Our target was a DUF4180 domain-containing protein from Actinomycetes, possibly a single domain of it: MRELGGVRVMVAAPEGEAVAGERQALDLLGDAYYREAAWVALPVERLGAEFFRLRSGVAGAVVQKFAQYRMGLAVVGDVAAHVAGSDALRDFVRESNRGLQLWFVADLPELAGRLAG

Our starting design was a 75-residue minibinder: SPPEIAEILKGMSPEEIEKELAGVESEEDQQGLIEMLKRVLERHGLSYTEDELEDGAHFLKYFLKKYKRYKAANQ

Structure prediction before any mutation:
């Protein structure tokens, strides 16, 4: 648990079960609520190729659960290789970063800056 | 609503968890956990859907950590 930009953030370990659907999203959400977090920072290493393949529905399923439970989600790390391979994903990342629910950030200092306003 | 259910479960004291667990045979007893959740939610006057119950049963393993820490600290 960390406080970034005045916000309680659960920083998930880069090691662990891949976040591949609703079940893994619920695991994170339950833990985040237990820890009284408002945001989950999820290292990109916890996401498989299916998350970044938008037609799989994996990203949609994960994001929808976080929205239902009013929990912010930050994907932390380098997504450049994924974005370079898909115009749809590039647009998704750009539009997500304009909102308040899902962010793609390079590192925790960037996340802290966004949370501080 | 989903956030309300999550907050109720988060707010349970170790004593409340222990009392409710008396009717559940194990953490792997999905039906028992769902029935426990129904009792807790109804006591708080909260309605629920089947999907919300399944989500809540999934959450209970994290909130059971309070119970495990409480038991360890009191031994």
């Amino acid at each position: 648990m960390r406080e970034l930009g005045g916000v309680r953030v659960m920083v998930a370990a880069p090691e662990g079960e891949a976040v591949a659907g609703e079940r893994q999203a619920l695991d994170l959400l339950g833990d985040a609520y237990y820890r009284e977090a408002a945001w989950v920072a999820l290292p990109v290493e916890r996401l498989g190729a299916e998350f970044f393949r938008l037609r799989s529905g994996v990203a949609g399923a994960v994001v929808q659960k976080f929205a239902q439970y009013r929990m912010g989600l930050a994907v932390v790390g380098d997504v450049a290789a994924h974005v370079a391979g898909s115009d749809a994903l590039r647009d998704f990342v750009r539009e997500s970063n304009r909102g308040l629910q899902l962010w793609f950030v390079a590192d925790l200092p960037e996340l802290a800056g966004r949370l501080a306003g | 609503s989903p956030p309300e259910i999550a907050e109720i479960l988060k707010g349970m004291s170790p004593e409340e968890i222990e009392k409710e667990l008396a009717g559940v045979e194990s953490e792997e007893d999905q039906q028992g956990l769902i029935e426990m959740l129904k009792r807790v939610l109804e006591r708080h006057g909260l309605s629920y859907t089947e999907d919300e119950l399944e989500d809540g049963a999934h959450f209970l393993k994290y909130f059971l950590k309070k119970y495990k820490r409480y038991k360890a600290a009191n031994q």

The site was mostly helical. The target's Leu26, Leu29 and Gly30 formed a nonpolar patch alongside Tyr33, Tyr34 and Tyr69, bordered by charged residues including Asp27, Asp31, Arg35, Glu36 and Lys65. The binder met this surface with its first and fourth helices. Every structure and every change in binding we'll discuss was computed, and none was measured.

## Candidate 1

We began with binder proline 2 to tryptophan. The proline, at the start of the first helix, had rested against the target's Tyr69. Benchmarked against the starting design, the variant ranked far lower for predicted binding and was dropped. The model could not place it reliably, so we can only suspect that the bulky ring fitted poorly.

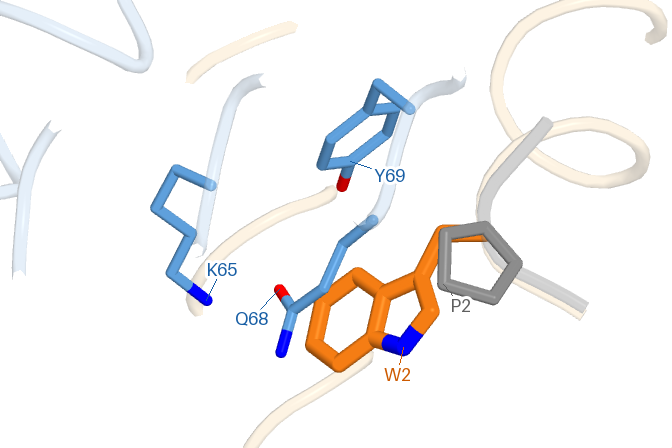
Proline 2 to tryptophan near target Lys65, Gln68 and Tyr69, with the old side chain gray, the new one orange and target residues blue. Each close-up shows one of several predicted models, with close polar atoms joined by dashes; the text counts only contacts that most of the models share.

## Candidate 2

Next came binder lysine 10 to arginine and phenylalanine 59 to isoleucine. The lysine, in the first helix, had touched target Tyr33 and Glu36. The phenylalanine, in the fourth, had covered target Leu26, Leu29, Gly30 and Tyr69. The model said the pair strengthened the interface, and this became the running best.

Arg10 formed a salt bridge with target Glu36 and reached Tyr34. Ile59 kept the nonpolar contacts except Leu29, while binder Asp55 lost its hydrogen bond to target Tyr69. Arginine's reach or isoleucine's compactness may have helped, but neither was tested alone.

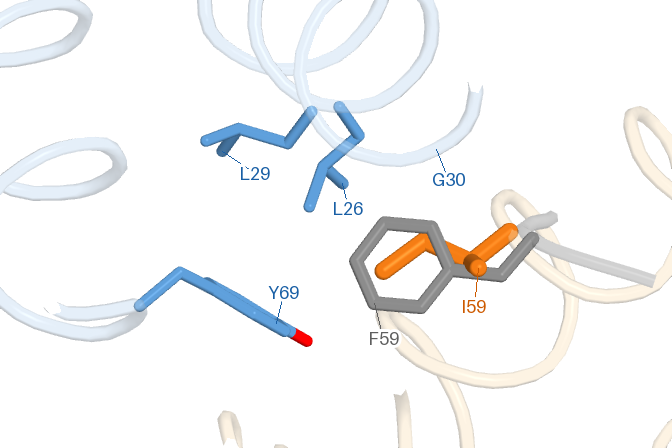
Phenylalanine 59 to isoleucine beside target Leu26, Leu29, Gly30 and Tyr69.

## Candidate 3

Here the edit was binder aspartate 55 to arginine, in the fourth helix. The aspartate had touched target Leu26 and formed a salt bridge with target Lys65. Our calculations indicated that the edit strongly disfavored complex formation, so Asp55 stayed. No dependable arrangement emerged, though putting a positive charge beside that lysine plausibly turned attraction into repulsion.

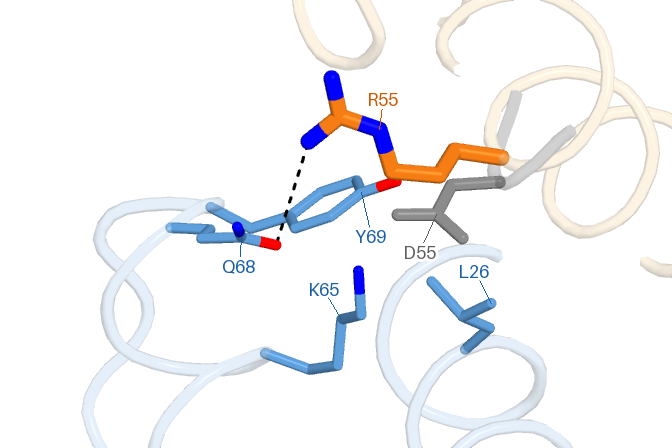
Aspartate 55 to arginine near target Leu26, Lys65 and Tyr69.

## Candidate 4

This candidate combined binder histidine 58 to leucine with phenylalanine 63 to tryptophan, both in the fourth helix. The histidine had met target Arg23 and Leu26, and the phenylalanine target Gly30 and Tyr34. Against the running best, it ranked far lower for predicted binding and was set aside.

Leu58 retained only Leu26. Trp63 kept its neighbors and added a hydrogen bond to the target's Gly30 backbone. These contacts don't explain so large a drop.

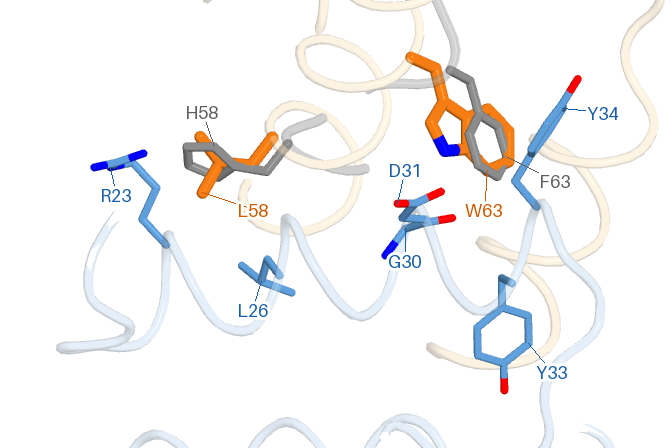
Histidine 58 to leucine and phenylalanine 63 to tryptophan, with target Arg23, Leu26, Gly30 and Tyr34.

## Candidate 5

Now consider binder arginine 10 to glycine with tyrosine 62 to aspartate. The arginine had paired with target Glu36 and touched Tyr33 and Tyr34. The tyrosine, in the fourth helix, had lain over target Gly30 and hydrogen-bonded to Asp31. The model said these edits greatly weakened the interface, and neither was kept.

The binder's placement was uncertain. Glycine cannot form the salt bridge and can loosen a helix, while aspartate might repel target Asp31. Either could have contributed.

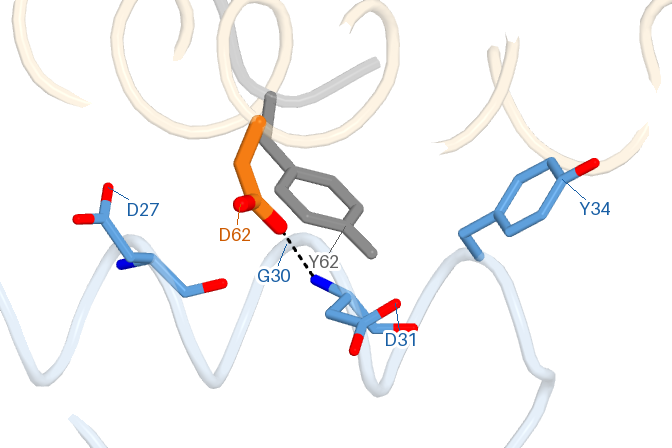
Tyrosine 62 to aspartate near target Asp27, Gly30, Asp31 and Tyr34.

## Candidate 6

The next edits were binder proline 2 to valine and histidine 58 to tyrosine. The proline had contacted target Gln68 and Tyr69, and the histidine target Arg23 and Leu26. Our calculations indicated that the pair strongly disfavored complex formation, so the running best stood. Without a trustworthy structure, we could not tell whether losing proline's rigidity or adding a larger ring mattered.

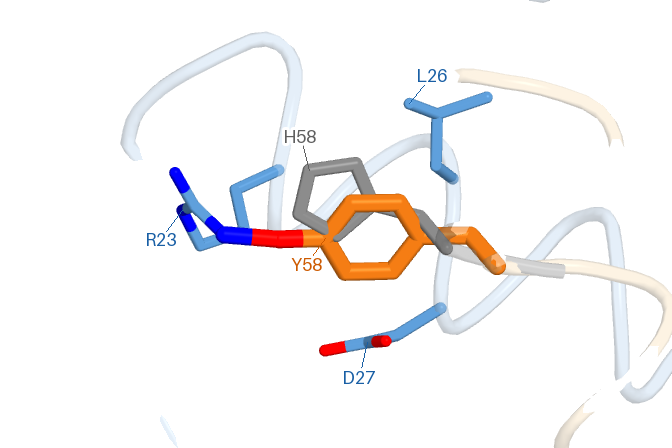
Histidine 58 to tyrosine beside target Arg23, Leu26 and Asp27.

## Candidate 7

This one carried binder glutamate 7 to isoleucine and phenylalanine 63 to asparagine. The glutamate, in the first helix, had leaned on target Tyr33, and the phenylalanine on target Gly30 and Tyr34. Benchmarked against the running best, it ranked lower for predicted binding and was dropped.

Ile7 made no consistent contact, while Asn63 touched target Tyr34 and hydrogen-bonded to the Gly30 backbone. Elsewhere, binder Leu9, Pro14 and Asp55 gained contacts as Pro2, Pro3 and Ala6 lost some around target Tyr69 and Arg70. That suggested a less favorable seating of the first helix.

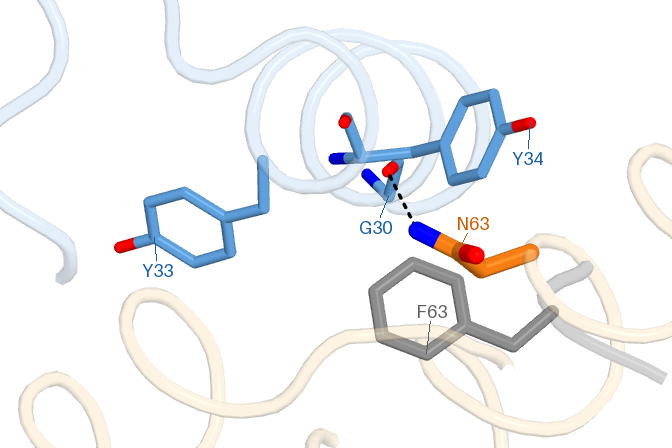
Phenylalanine 63 to asparagine with target Gly30, Tyr33 and Tyr34.

## Candidate 8

Then came binder arginine 10 to glutamate and aspartate 55 to phenylalanine. The old residues had formed salt bridges with target Glu36 and Lys65, respectively. The model said the edits severely weakened the interface, and both were discarded. It found no convincing way to seat the binder, perhaps because neither new side chain complemented the charge opposite it.

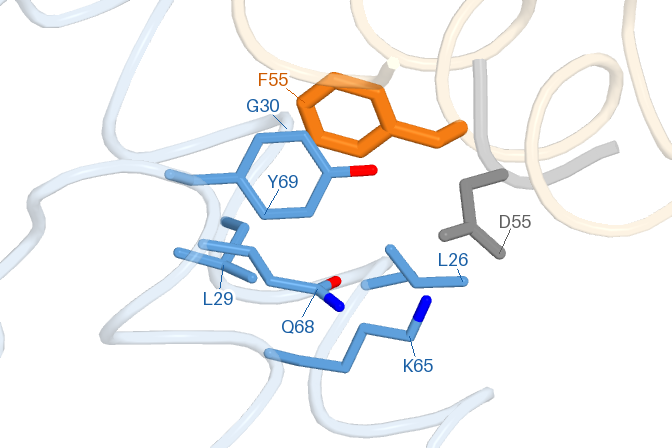
Aspartate 55 to phenylalanine near target Leu26, Leu29, Lys65 and Tyr69.

## Candidate 9

Here we had binder proline 3 to tyrosine and aspartate 55 to glutamate. The proline had sat against target Tyr69 and Arg70, and the aspartate had engaged target Leu26 and Lys65. Our calculations indicated that the pair was roughly neutral toward complex formation, and it was not carried forward.

Tyr3 kept the proline's neighbors. Glu55 preserved the salt bridge and hydrogen-bonded to target Tyr69. Elsewhere, binder Arg10 lost its salt bridge, and Tyr62 moved its hydrogen bond to the target's Asp27 backbone. Gains and losses may have balanced.

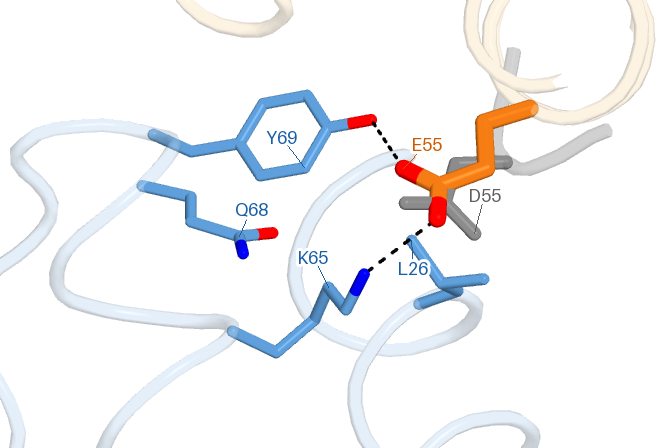
Aspartate 55 to glutamate beside target Leu26, Lys65 and Tyr69.

## Candidate 10

This candidate paired binder arginine 10 to lysine with lysine 66 to glutamine. Arg10 had spanned target Tyr33, Tyr34 and Glu36. Lys66, in the fourth helix, had touched target Tyr34, near the similarly charged Arg35. Against the running best, the variant ranked lower for predicted binding and was dropped.

Lys10 touched only target Glu36, with no salt bridge, while Gln66 still met Tyr34. The lost contacts pointed tentatively to position 10.

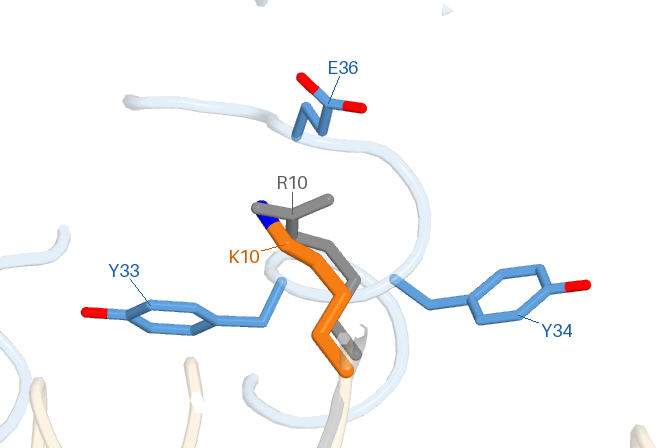
Arginine 10 to lysine with target Tyr33, Tyr34 and Glu36.

## Candidate 11

Binder lysine 66 to glutamine then came alone, again replacing the residue beside target Tyr34 and Arg35. The model said it left the interface about as strong, so Lys66 stayed.

Gln66 kept the Tyr34 contact, although binder Arg10 slipped off target Tyr33. Removing the positive charge apparently offered little by itself. This also implicated lysine 10 in the previous decline, perhaps because arginine's broad, flat tip better spanned the target's tyrosines and glutamate.

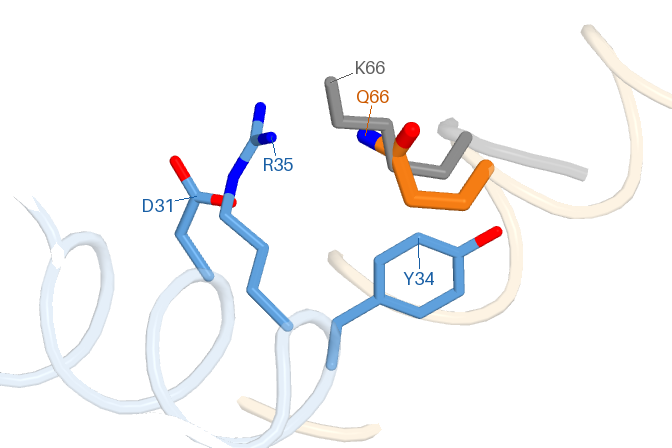
Lysine 66 to glutamine near target Asp31, Tyr34 and Arg35.

## Candidate 12

Next were binder phenylalanine 63 to isoleucine and lysine 66 to arginine. Both old residues had touched target Tyr34, and the phenylalanine also Gly30. Our calculations indicated that the pair strongly disfavored complex formation, and neither edit was retained.

Ile63 had no lasting contact with the target. Arg66 gained a salt bridge to target Asp31 but remained near Arg35. The new bridge probably could not make up for losing phenylalanine's fit.

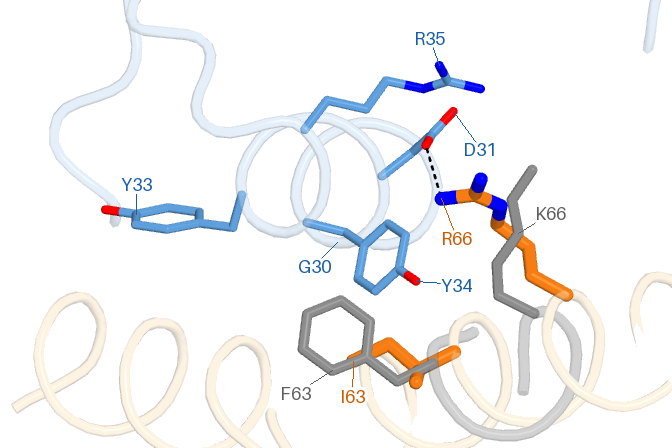
Phenylalanine 63 to isoleucine and lysine 66 to arginine, with target Gly30, Asp31, Tyr34 and Arg35.

## Candidate 13

Now take binder proline 3 to tryptophan with lysine 66 to leucine. The proline had met target Tyr69 and Arg70, and the lysine target Tyr34. Benchmarked against the running best, this variant ranked far lower for predicted binding and was set aside. Its structure was too uncertain to explain why. Both positions had tolerated other replacements, so these particular side chains may have been the difficulty.

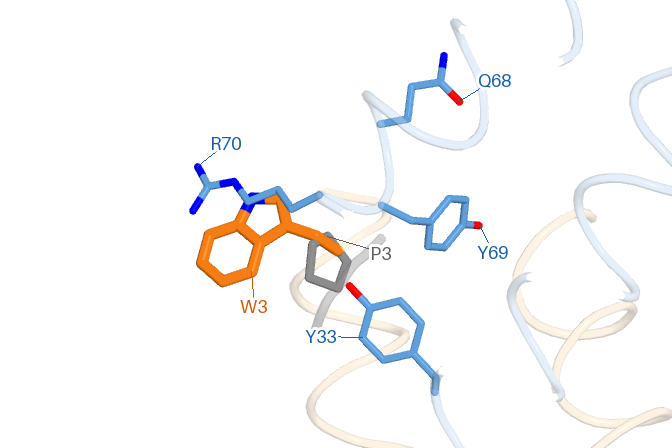
Proline 3 to tryptophan near target Tyr33, Gln68, Tyr69 and Arg70.

## Candidate 14

Here binder alanine 6 to isoleucine accompanied lysine 66 to glutamine. The alanine, in the first helix, had nestled against target Tyr33 and Tyr69, and the lysine against Tyr34. The model said the pair greatly weakened the interface, so the running best stood.

Both new residues kept those neighbors, but binder Pro3 lost target Tyr69, and binder Glu7 and Arg10 lost Tyr33. Since the glutamine alone had been neutral, the likely cause was isoleucine wedging the first helix away.

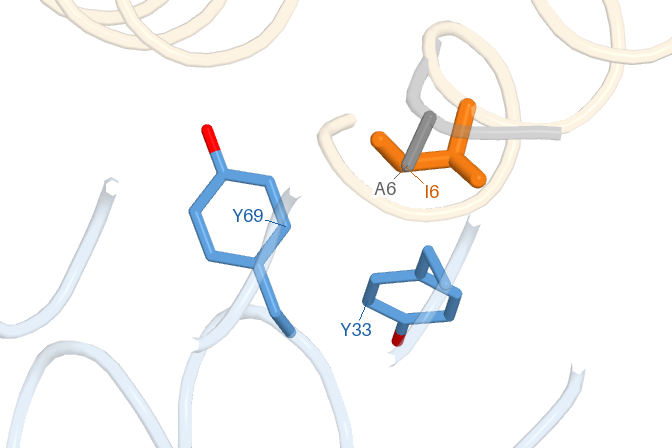
Alanine 6 to isoleucine beside target Tyr33 and Tyr69.

## Candidate 15

This edit was binder tyrosine 62 to valine. The tyrosine had covered target Gly30 and Asp31, hydrogen-bonding to the latter. Our calculations indicated that the edit strongly favored complex formation, and it joined the running best.

Val62 touched only target Gly30, and binder Lys66 now formed a salt bridge with Asp31. Glycine leaves a helix surface exposed, and a compact nonpolar side chain may have suited that spot while clearing room for the lysine.

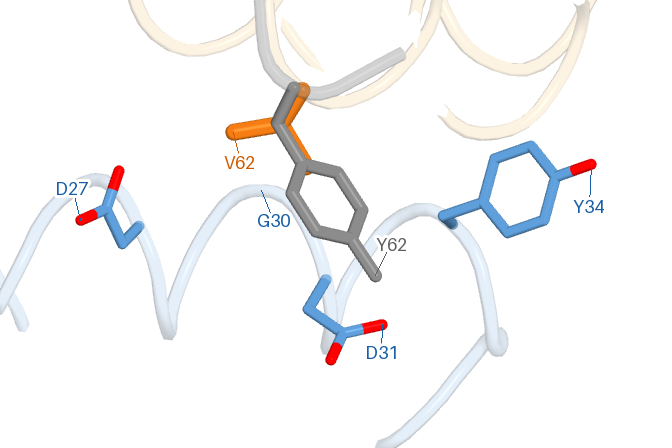
Tyrosine 62 to valine near target Asp27, Gly30, Asp31 and Tyr34.

## Candidate 16

Then came binder histidine 58 to leucine and lysine 66 to tyrosine. In the running best, the histidine touched target Arg23 and Leu26 and hydrogen-bonded to Asp27. The lysine paired with target Asp31 and touched Tyr34, close to Arg35. Against that design, the variant ranked higher for predicted binding, and both edits were kept.

Leu58 retained target Arg23 and Leu26. Tyr66 lay against target Tyr34 and hydrogen-bonded to Asp31 and Arg35, while binder Val62 also reached Asp31. A hydroxyl can both donate and accept hydrogen bonds, which may suit these opposite charges, though neither edit was isolated. Leucine's presence here also cast suspicion on Trp63 in candidate 4, albeit in a different background.

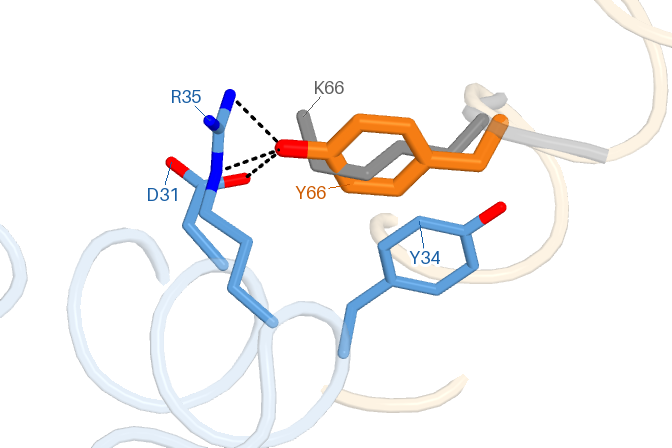
Lysine 66 to tyrosine with target Asp31, Tyr34 and Arg35.

## What the predictions favored

Candidate 16 was the overall best, with a confidently modelled interface and far better predicted binding than the start. It carried lysine 10 to arginine, histidine 58 to leucine, phenylalanine 59 to isoleucine, tyrosine 62 to valine and lysine 66 to tyrosine.

Its sequence was: SPPEIAEILRGMSPEEIEKELAGVESEEDQQGLIEMLKRVLERHGLSYTEDELEDGALILKVFLKYYKRYKAANQ

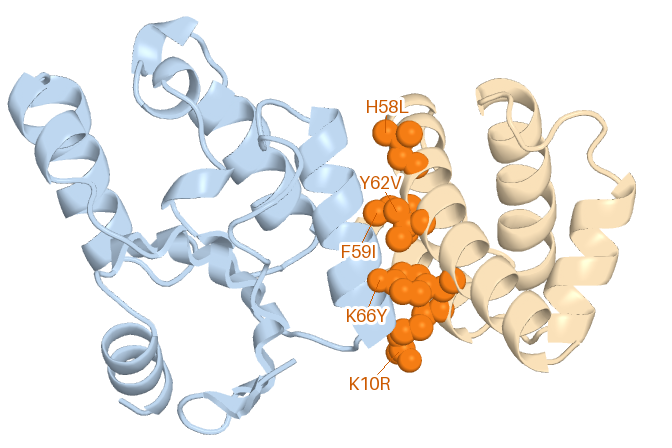
The whole final complex, with the target pale blue, the binder pale orange and side chains that differ from the start as orange spheres.

So what did this target want? On the binder's first helix, the predictions favored compact residues, Pro2, Pro3 and Ala6, around target Tyr69, and arginine at 10 facing target Glu36, although that salt bridge was absent from the final model.

On the fourth helix, they favored an acid at 55 opposite target Lys65, and nonpolar Leu58, Ile59 and Val62 along the target's Leu26 and Gly30 patch. They kept phenylalanine at 63 against target Tyr33 and Tyr34, and favored tyrosine at 66 beside target Asp31 and Arg35. Valine at 62 had the clearest support, since the edits kept at 58, 59 and 66 all arrived with partners.

The predictions argued against tryptophan at binder position 2, extra bulk at 6, and giving up the arginine at 10 or the negative charge at 55. Every candidate that replaced Phe63 also fell back, always alongside another edit, and even when the replacement added a hydrogen bond. On this surface, side-chain fit seemed to matter more than an extra polar contact.